How does a small helical protein grip a surface that is mostly charged? This site on Translation machinery-associated protein 16 homolog scatters a few nonpolar side chains among lysines, arginines and acids, so a binder must cover the greasy spots while finding partners for the polar groups it buries. Every structure and outcome here comes from modeling, so statements about binding are predictions, not measurements.

Target: MGNLKKNLEKLKHPNSRKTMTLAKKLKKSEKKDQSKLGTHIKQNLIGEKIMWFKERIPEECEVFDKEQTLKLIESYLSRFDEELEQIALKNSIGQRKNRQHASREDVINMTRKKEQDEFETCGIEIPDLMDPQQMNVLRNWNGELRFLQHFKLKRFTKKILM

Starting binder: SEEAEEEIRRMLRAFVDFVKQLYELVVRQTKDASPEERAAIYLFGIIQLRDWYENMMRGIEEALEESQ

Modelled complex:
Amino acid sequence: MGNLKKNLEKLKHPNSRKTMTLAKKLKKSEKKDQSKLGTHIKQNLIGEKIMWFKERIPEECEVFDKEQTLKLIESYLSRFDEELEQIALKNSIGQRKNRQHASREDVINMTRKKEQDEFETCGIEIPDLMDPQQMNVLRNWNGELRFLQHFKLKRFTKKILM
Amino acid sequence: SEEAEEEIRRMLRAFVDFVKQLYELVVRQTKDASPEERAAIYLFGIIQLRDWYENMMRGIEEALEESQ
């Protein structure tokens, strides 16, 4: 990155065809690197969500209906309840509140509110539990992020599932 | 349509409320935090904002495609 930039700047003709071509290649390279990092972070977050659902679908169920889908989503949205109970228990026993527990509680509460609000407005994207093909993709997924492209995530809102 | 406009308005209100609550969380948690803790809190906030914004945009785009 640094040496490439210095060499481009040494060309010292900002409007020449050669300079413009090199500048475009440099900008494209920087955009690629940034996009690649953002994609990896996004893939990890999606992968954690999909794995949560994979671990909780029954082997015998070919597809979910609306009621089953709603119940599983509501379970997902409340997945932090046990951790919140542990934090509350420690506080009620007279253990001093430390920054790590207070910070974690704030993050959990913010995340729960965000996800609930999304589900009630724009929706959440999860594997299509109502499609037999996508259920098979989910059951056979080994957790490797490179295979996420096999999922056709579907948007579910509370309104759609009621 | 009137119904679609109301849904968009609800999305925007929820997003604005979230931004306000997130700002308050960030201020509260960075006040006595170490530099490493502050960096983690800022990153959490940016990721949450980006994630909701992108989700909202995809949702609007899907709604527009279905109306065609």

Replacements are always in the binder. Each mutant is made from, and compared with, the best design so far.

## Position 55

What does N55Q do in the second helix? The calculation strongly disfavors it. Asn55 hydrogen-bonds to the target's Glu118, Arg155 and Gly123 backbone, while glutamine keeps only Arg155. One extra methylene probably pushes the amide out of register.

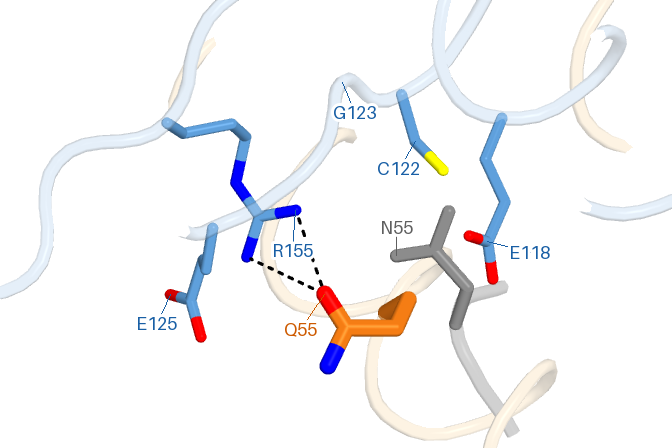
N55Q near target Glu118, Gly123 and Arg155, with the old side chain gray, the new one orange and target residues blue. In every panel, a dashed line is a polar contact in that particular model; some don't hold up in repeat predictions, and the text doesn't count them.

## Position 47

How does I47V fare? It is about neutral and is not kept. Ile47 grazes target Leu45, whereas valine packs against Gly38, Ile41 and Lys42. Binder Leu43 also gains contacts, but Phe44 loses target Val107, so the changes may cancel.

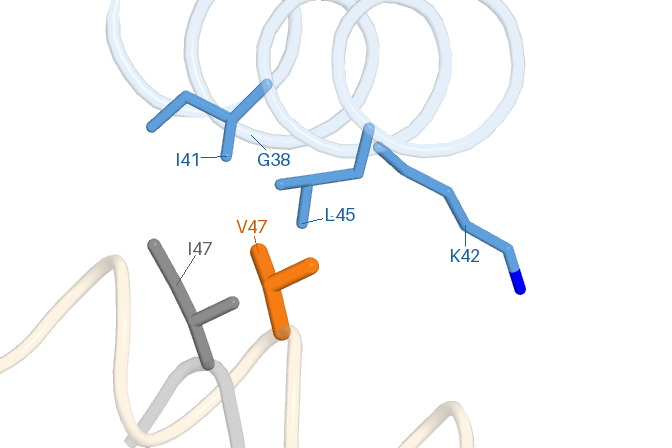
I47V with target Gly38, Ile41, Lys42 and Leu45.

## Position 52

What follows from W52F? The calculation favors it, making this the best design so far. Tryptophan lies against target Lys114, Asp117 and Glu118; phenylalanine keeps Lys114 and Glu118. The smaller ring may fit their aliphatic stems better, though contacts alone do not explain the gain.

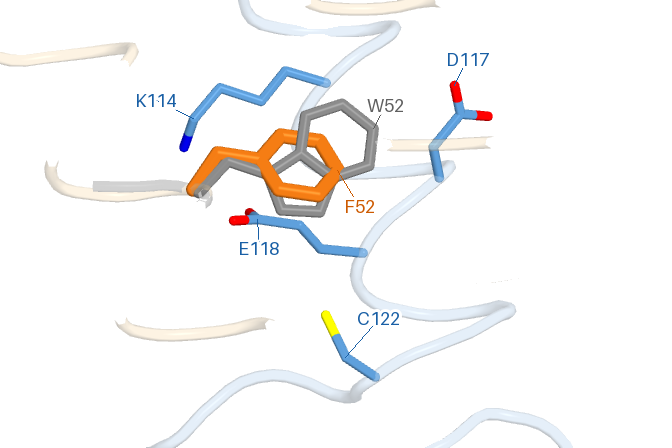
W52F with target Lys114, Asp117 and Glu118.

## Position 21

What happens with Q21Y in the first helix? It is heavily disfavored. Gln21 rests against target Lys113, but the mutant has no reliable docked arrangement. A rigid ring may be hard to accommodate here.

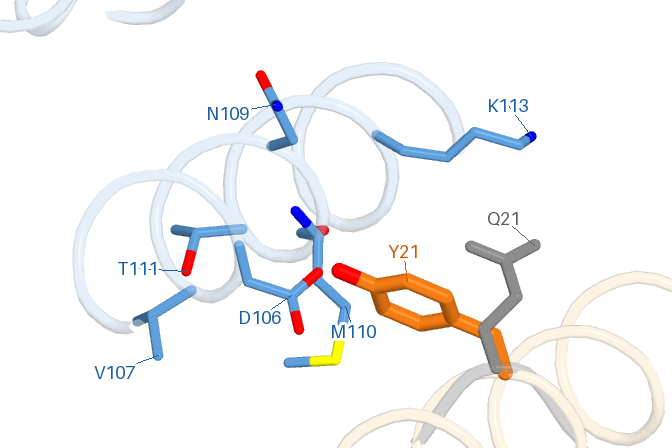
Q21Y overlaid on the earlier pose, near target Met110 and Lys113.

## Position 25

How is L25A judged? The calculation disfavors it. Leucine spans target Asp106, Val107 and Met110, while alanine reaches only Met110, probably leaving this largely nonpolar patch underfilled.

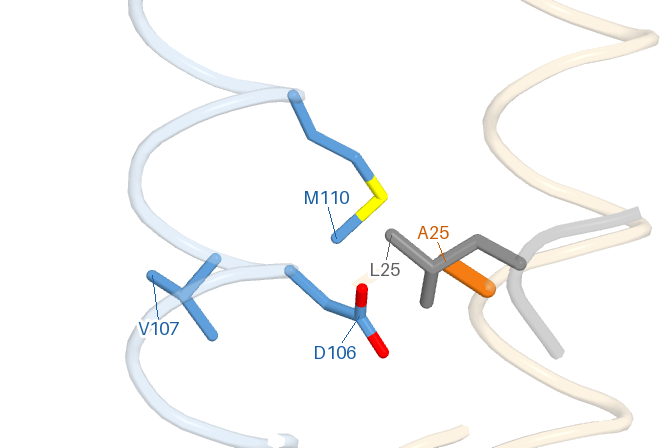
L25A with target Asp106, Val107 and Met110.

## Positions 11 and 55

What do M11E and N55L do together? They are strongly disfavored, and the model cannot place the binder confidently. Met11 had covered target Thr121 and Cys122, where glutamate could bury a charge. Leucine cannot make Asn55's side-chain hydrogen bonds. Either could be responsible.

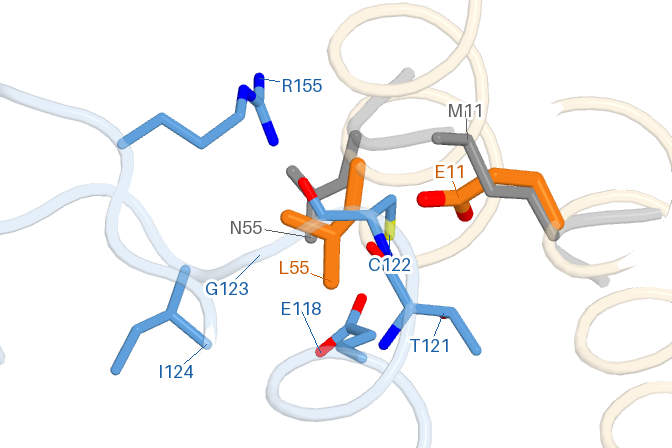
M11E and N55L overlaid on the earlier pose, near target Glu118, Thr121, Cys122 and Arg155.

## Positions 22 and 25

How do L22W and L25Y fare? The pair is disfavored. Tyr25 keeps leucine's three target partners, but Trp22 makes no consistent contact where Leu22 touched target Met110. That loss may matter, although the two effects cannot be separated.

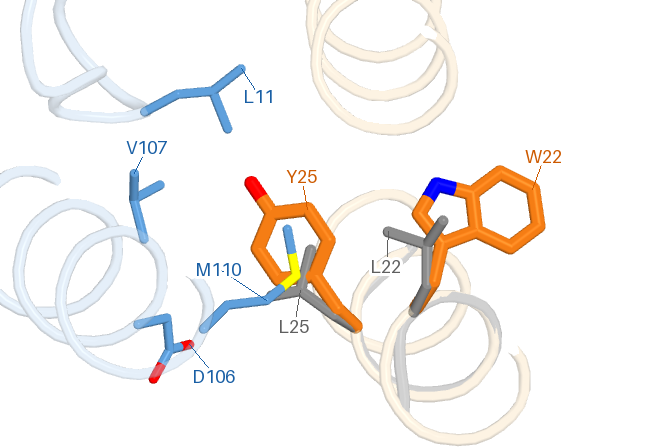
L22W and L25Y near target Asp106, Val107 and Met110, with the old binder overlaid on the new pose.

## Position 28

What does R28Y bring? The calculation disfavors it by a wide margin. Arginine forms a salt bridge with target Asp106, whereas tyrosine only brushes Asp106 and Arg99. Losing the charge pair is the likely cost.

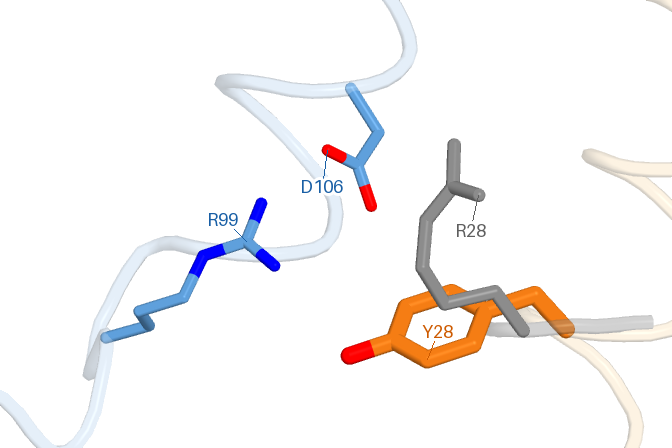
R28Y with target Arg99 and Asp106.

## Position 25 again

What about L25M? It is favored and becomes the best design so far. Methionine meets the same target residues, Asp106, Val107 and Met110, and its flexible chain may follow their contours better. Binder Asp17 also gains a salt bridge to target Lys113.

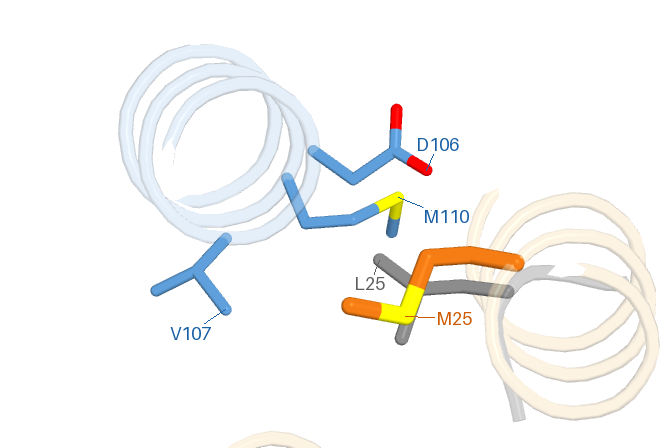
L25M with target Asp106, Val107 and Met110.

## Positions 11 and 14

How does M11E fare alongside A14Y? The combination is sharply disfavored, with no dependable pose. Glutamate replaces the nonpolar cover on target Thr121 and Cys122, and tyrosine adds bulk where alanine skimmed target Asp117. M11E appears in both this mutant and the N55L pair, making it suspect, but it is never tested alone.

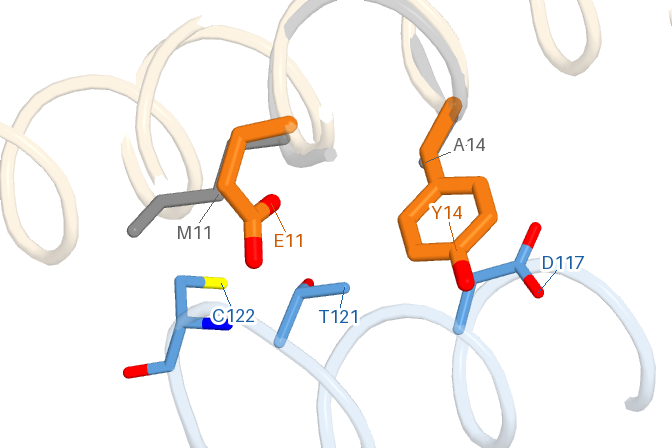
M11E and A14Y overlaid on the earlier pose, near target Asp117, Thr121 and Cys122.

## Positions 18 and 38

What comes of F18W with R38A? The calculation favors the pair, and both join the best design so far. Trp18 retains phenylalanine's packing on target Met110 and Lys114, adds Lys113, and hydrogen-bonds to the Met110 backbone. Binder position 38 has no stable contact either way. The indole is the plausible contributor, but no mutant isolates it.

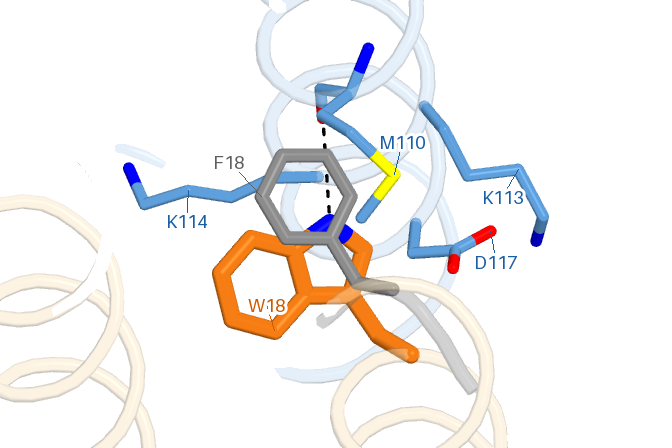
F18W with target Met110, Lys113 and Lys114.

## Position 37

Does E37Q change the prediction? Hardly, and it is not adopted. Glutamate's salt bridge and packing with target Arg99 give way to glancing contact with Arg99 and Gln100. This peripheral bridge may be worth little because water competes for both charges.

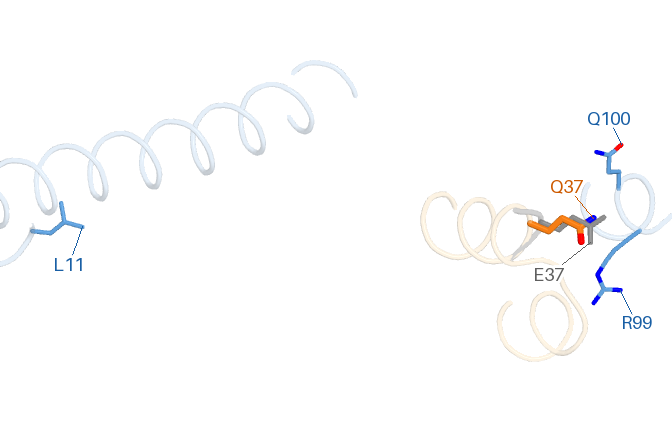
E37Q with target Arg99 and Gln100.

## Another residue at 25

How does M25N compare? It is strongly disfavored. Asparagine still touches target Asp106 and Met110, but the binder shifts and its Met11 loses target Cys122. A short polar amide is probably poor cover for a methionine.

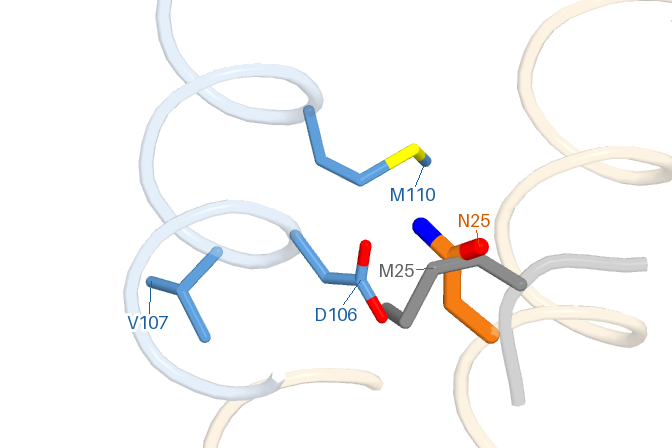
M25N with target Asp106, Val107 and Met110.

## Positions 25 and 52

What results from M25S with F52D? The calculation heavily disfavors them and finds no trustworthy pose. Serine removes bulk against target Met110, while aspartate trades the ring on target Lys114 and Glu118 for a charge that Glu118 could repel. Their shares are unknown.

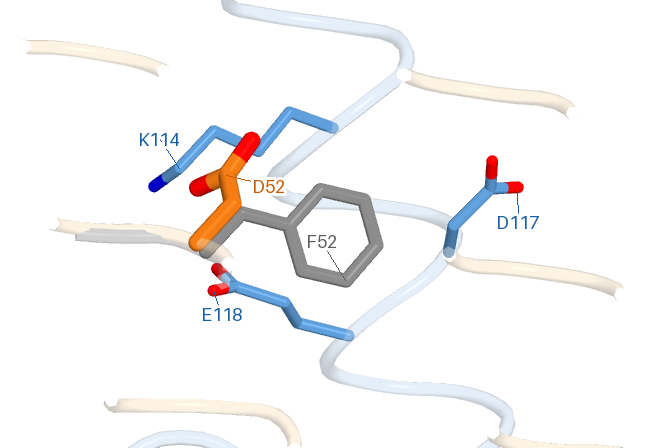
F52D overlaid on the earlier pose, near target Lys114, Asp117 and Glu118.

## Position 37 again

What does E37Y do? It comes out about level and is left behind. Tyrosine gives up target Arg99 to pack against and hydrogen-bond with Ser103. As with glutamine, the salt bridge appears dispensable.

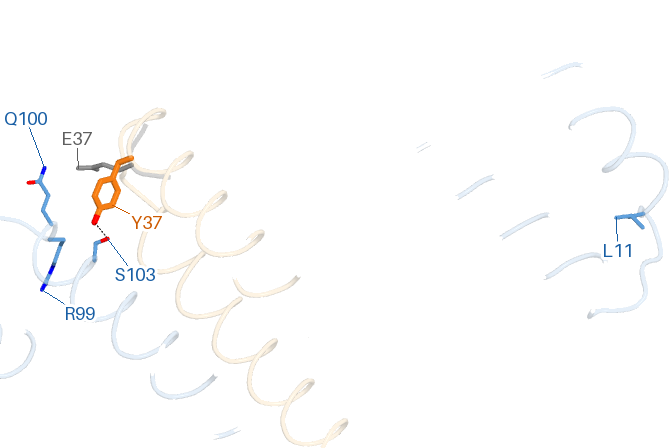
E37Y with target Arg99 and Ser103.

## Position 10

How does the charge reversal R10E fare? The calculation is essentially indifferent, so Arg10 stays. Its hydrogen bond to the target's Glu120 backbone is replaced by a faint touch on Thr121, suggesting that the bond contributes little.

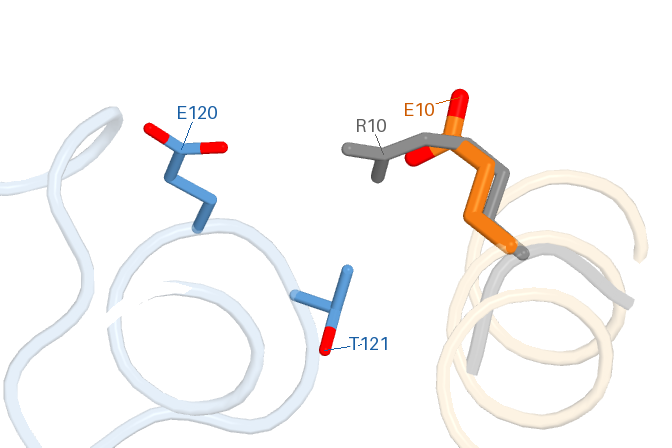
R10E with target Glu120 and Thr121.

## Position 21 again

What is the effect of Q21I? It is greatly disfavored. Glutamine now lies against target Met110, whereas isoleucine contacts Lys113 and the binder moves, costing its Gln29 a hydrogen bond to target Asp106. Like tyrosine, branched isoleucine may lack the slim, flexible shape that fits here.

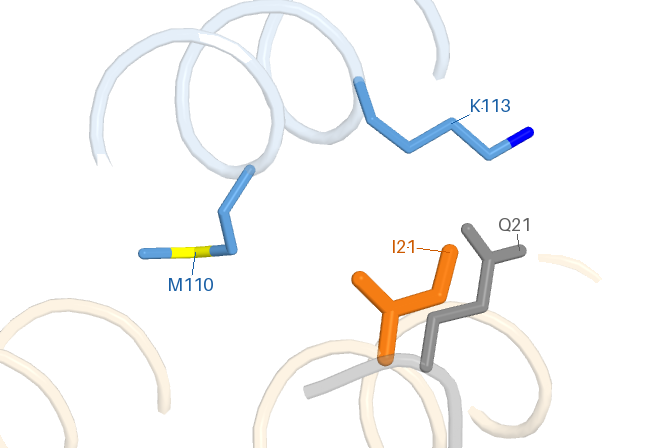
Q21I with target Met110 and Lys113.

## Position 36

How does E36V turn out? It is neither favored nor disfavored to any real degree, and is not kept. Neither side chain contacts the target consistently, which fits the lack of change.

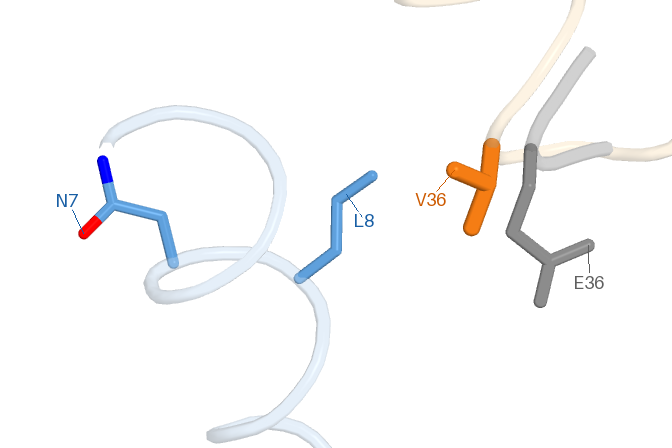
E36V with target Asn7 and Leu8.

## What the target asks for

The best design overall carries W52F, L25M, F18W and R38A, and the calculation favors it strongly over the start.

Final binder: SEEAEEEIRRMLRAFVDWVKQLYEMVVRQTKDASPEEAAAIYLFGIIQLRDFYENMMRGIEEALEESQ

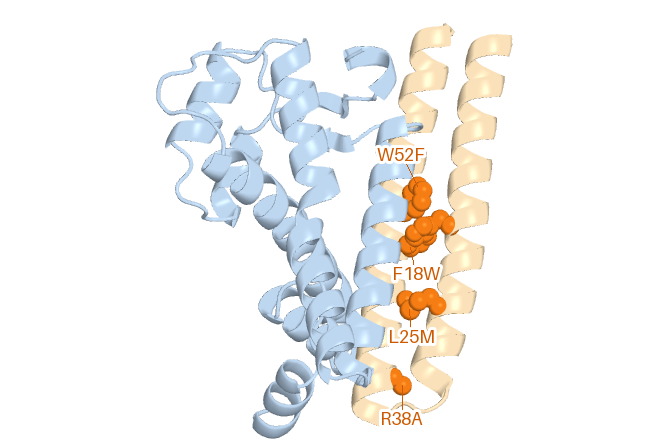
The final complex, with the target pale blue, the binder pale orange and side chains that differ from the start as orange spheres.

The predictions favor nonpolar cover around target Met110 and the stem of Lys114: methionine at binder position 25, phenylalanine at 52 and, with less certain credit, tryptophan at 18. Binder Leu22 and Phe44 complete this patch, and Met11 covers target Thr121 and Cys122.

Around that core, they favor well-matched polar residues in the binder: Asn55 for target Glu118, Gly123 and Arg155, Arg28 for target Asp106, and flexible Gln21. Binder positions 10, 36, 37 and 47 tolerate the replacements tried.

The predictions argue against small or polar residues at 25, tyrosine or isoleucine at 21, a longer amide at 55 and loss of the positive charge at 28. Acids at 11 or 52 also look risky, though they appear only in double mutants.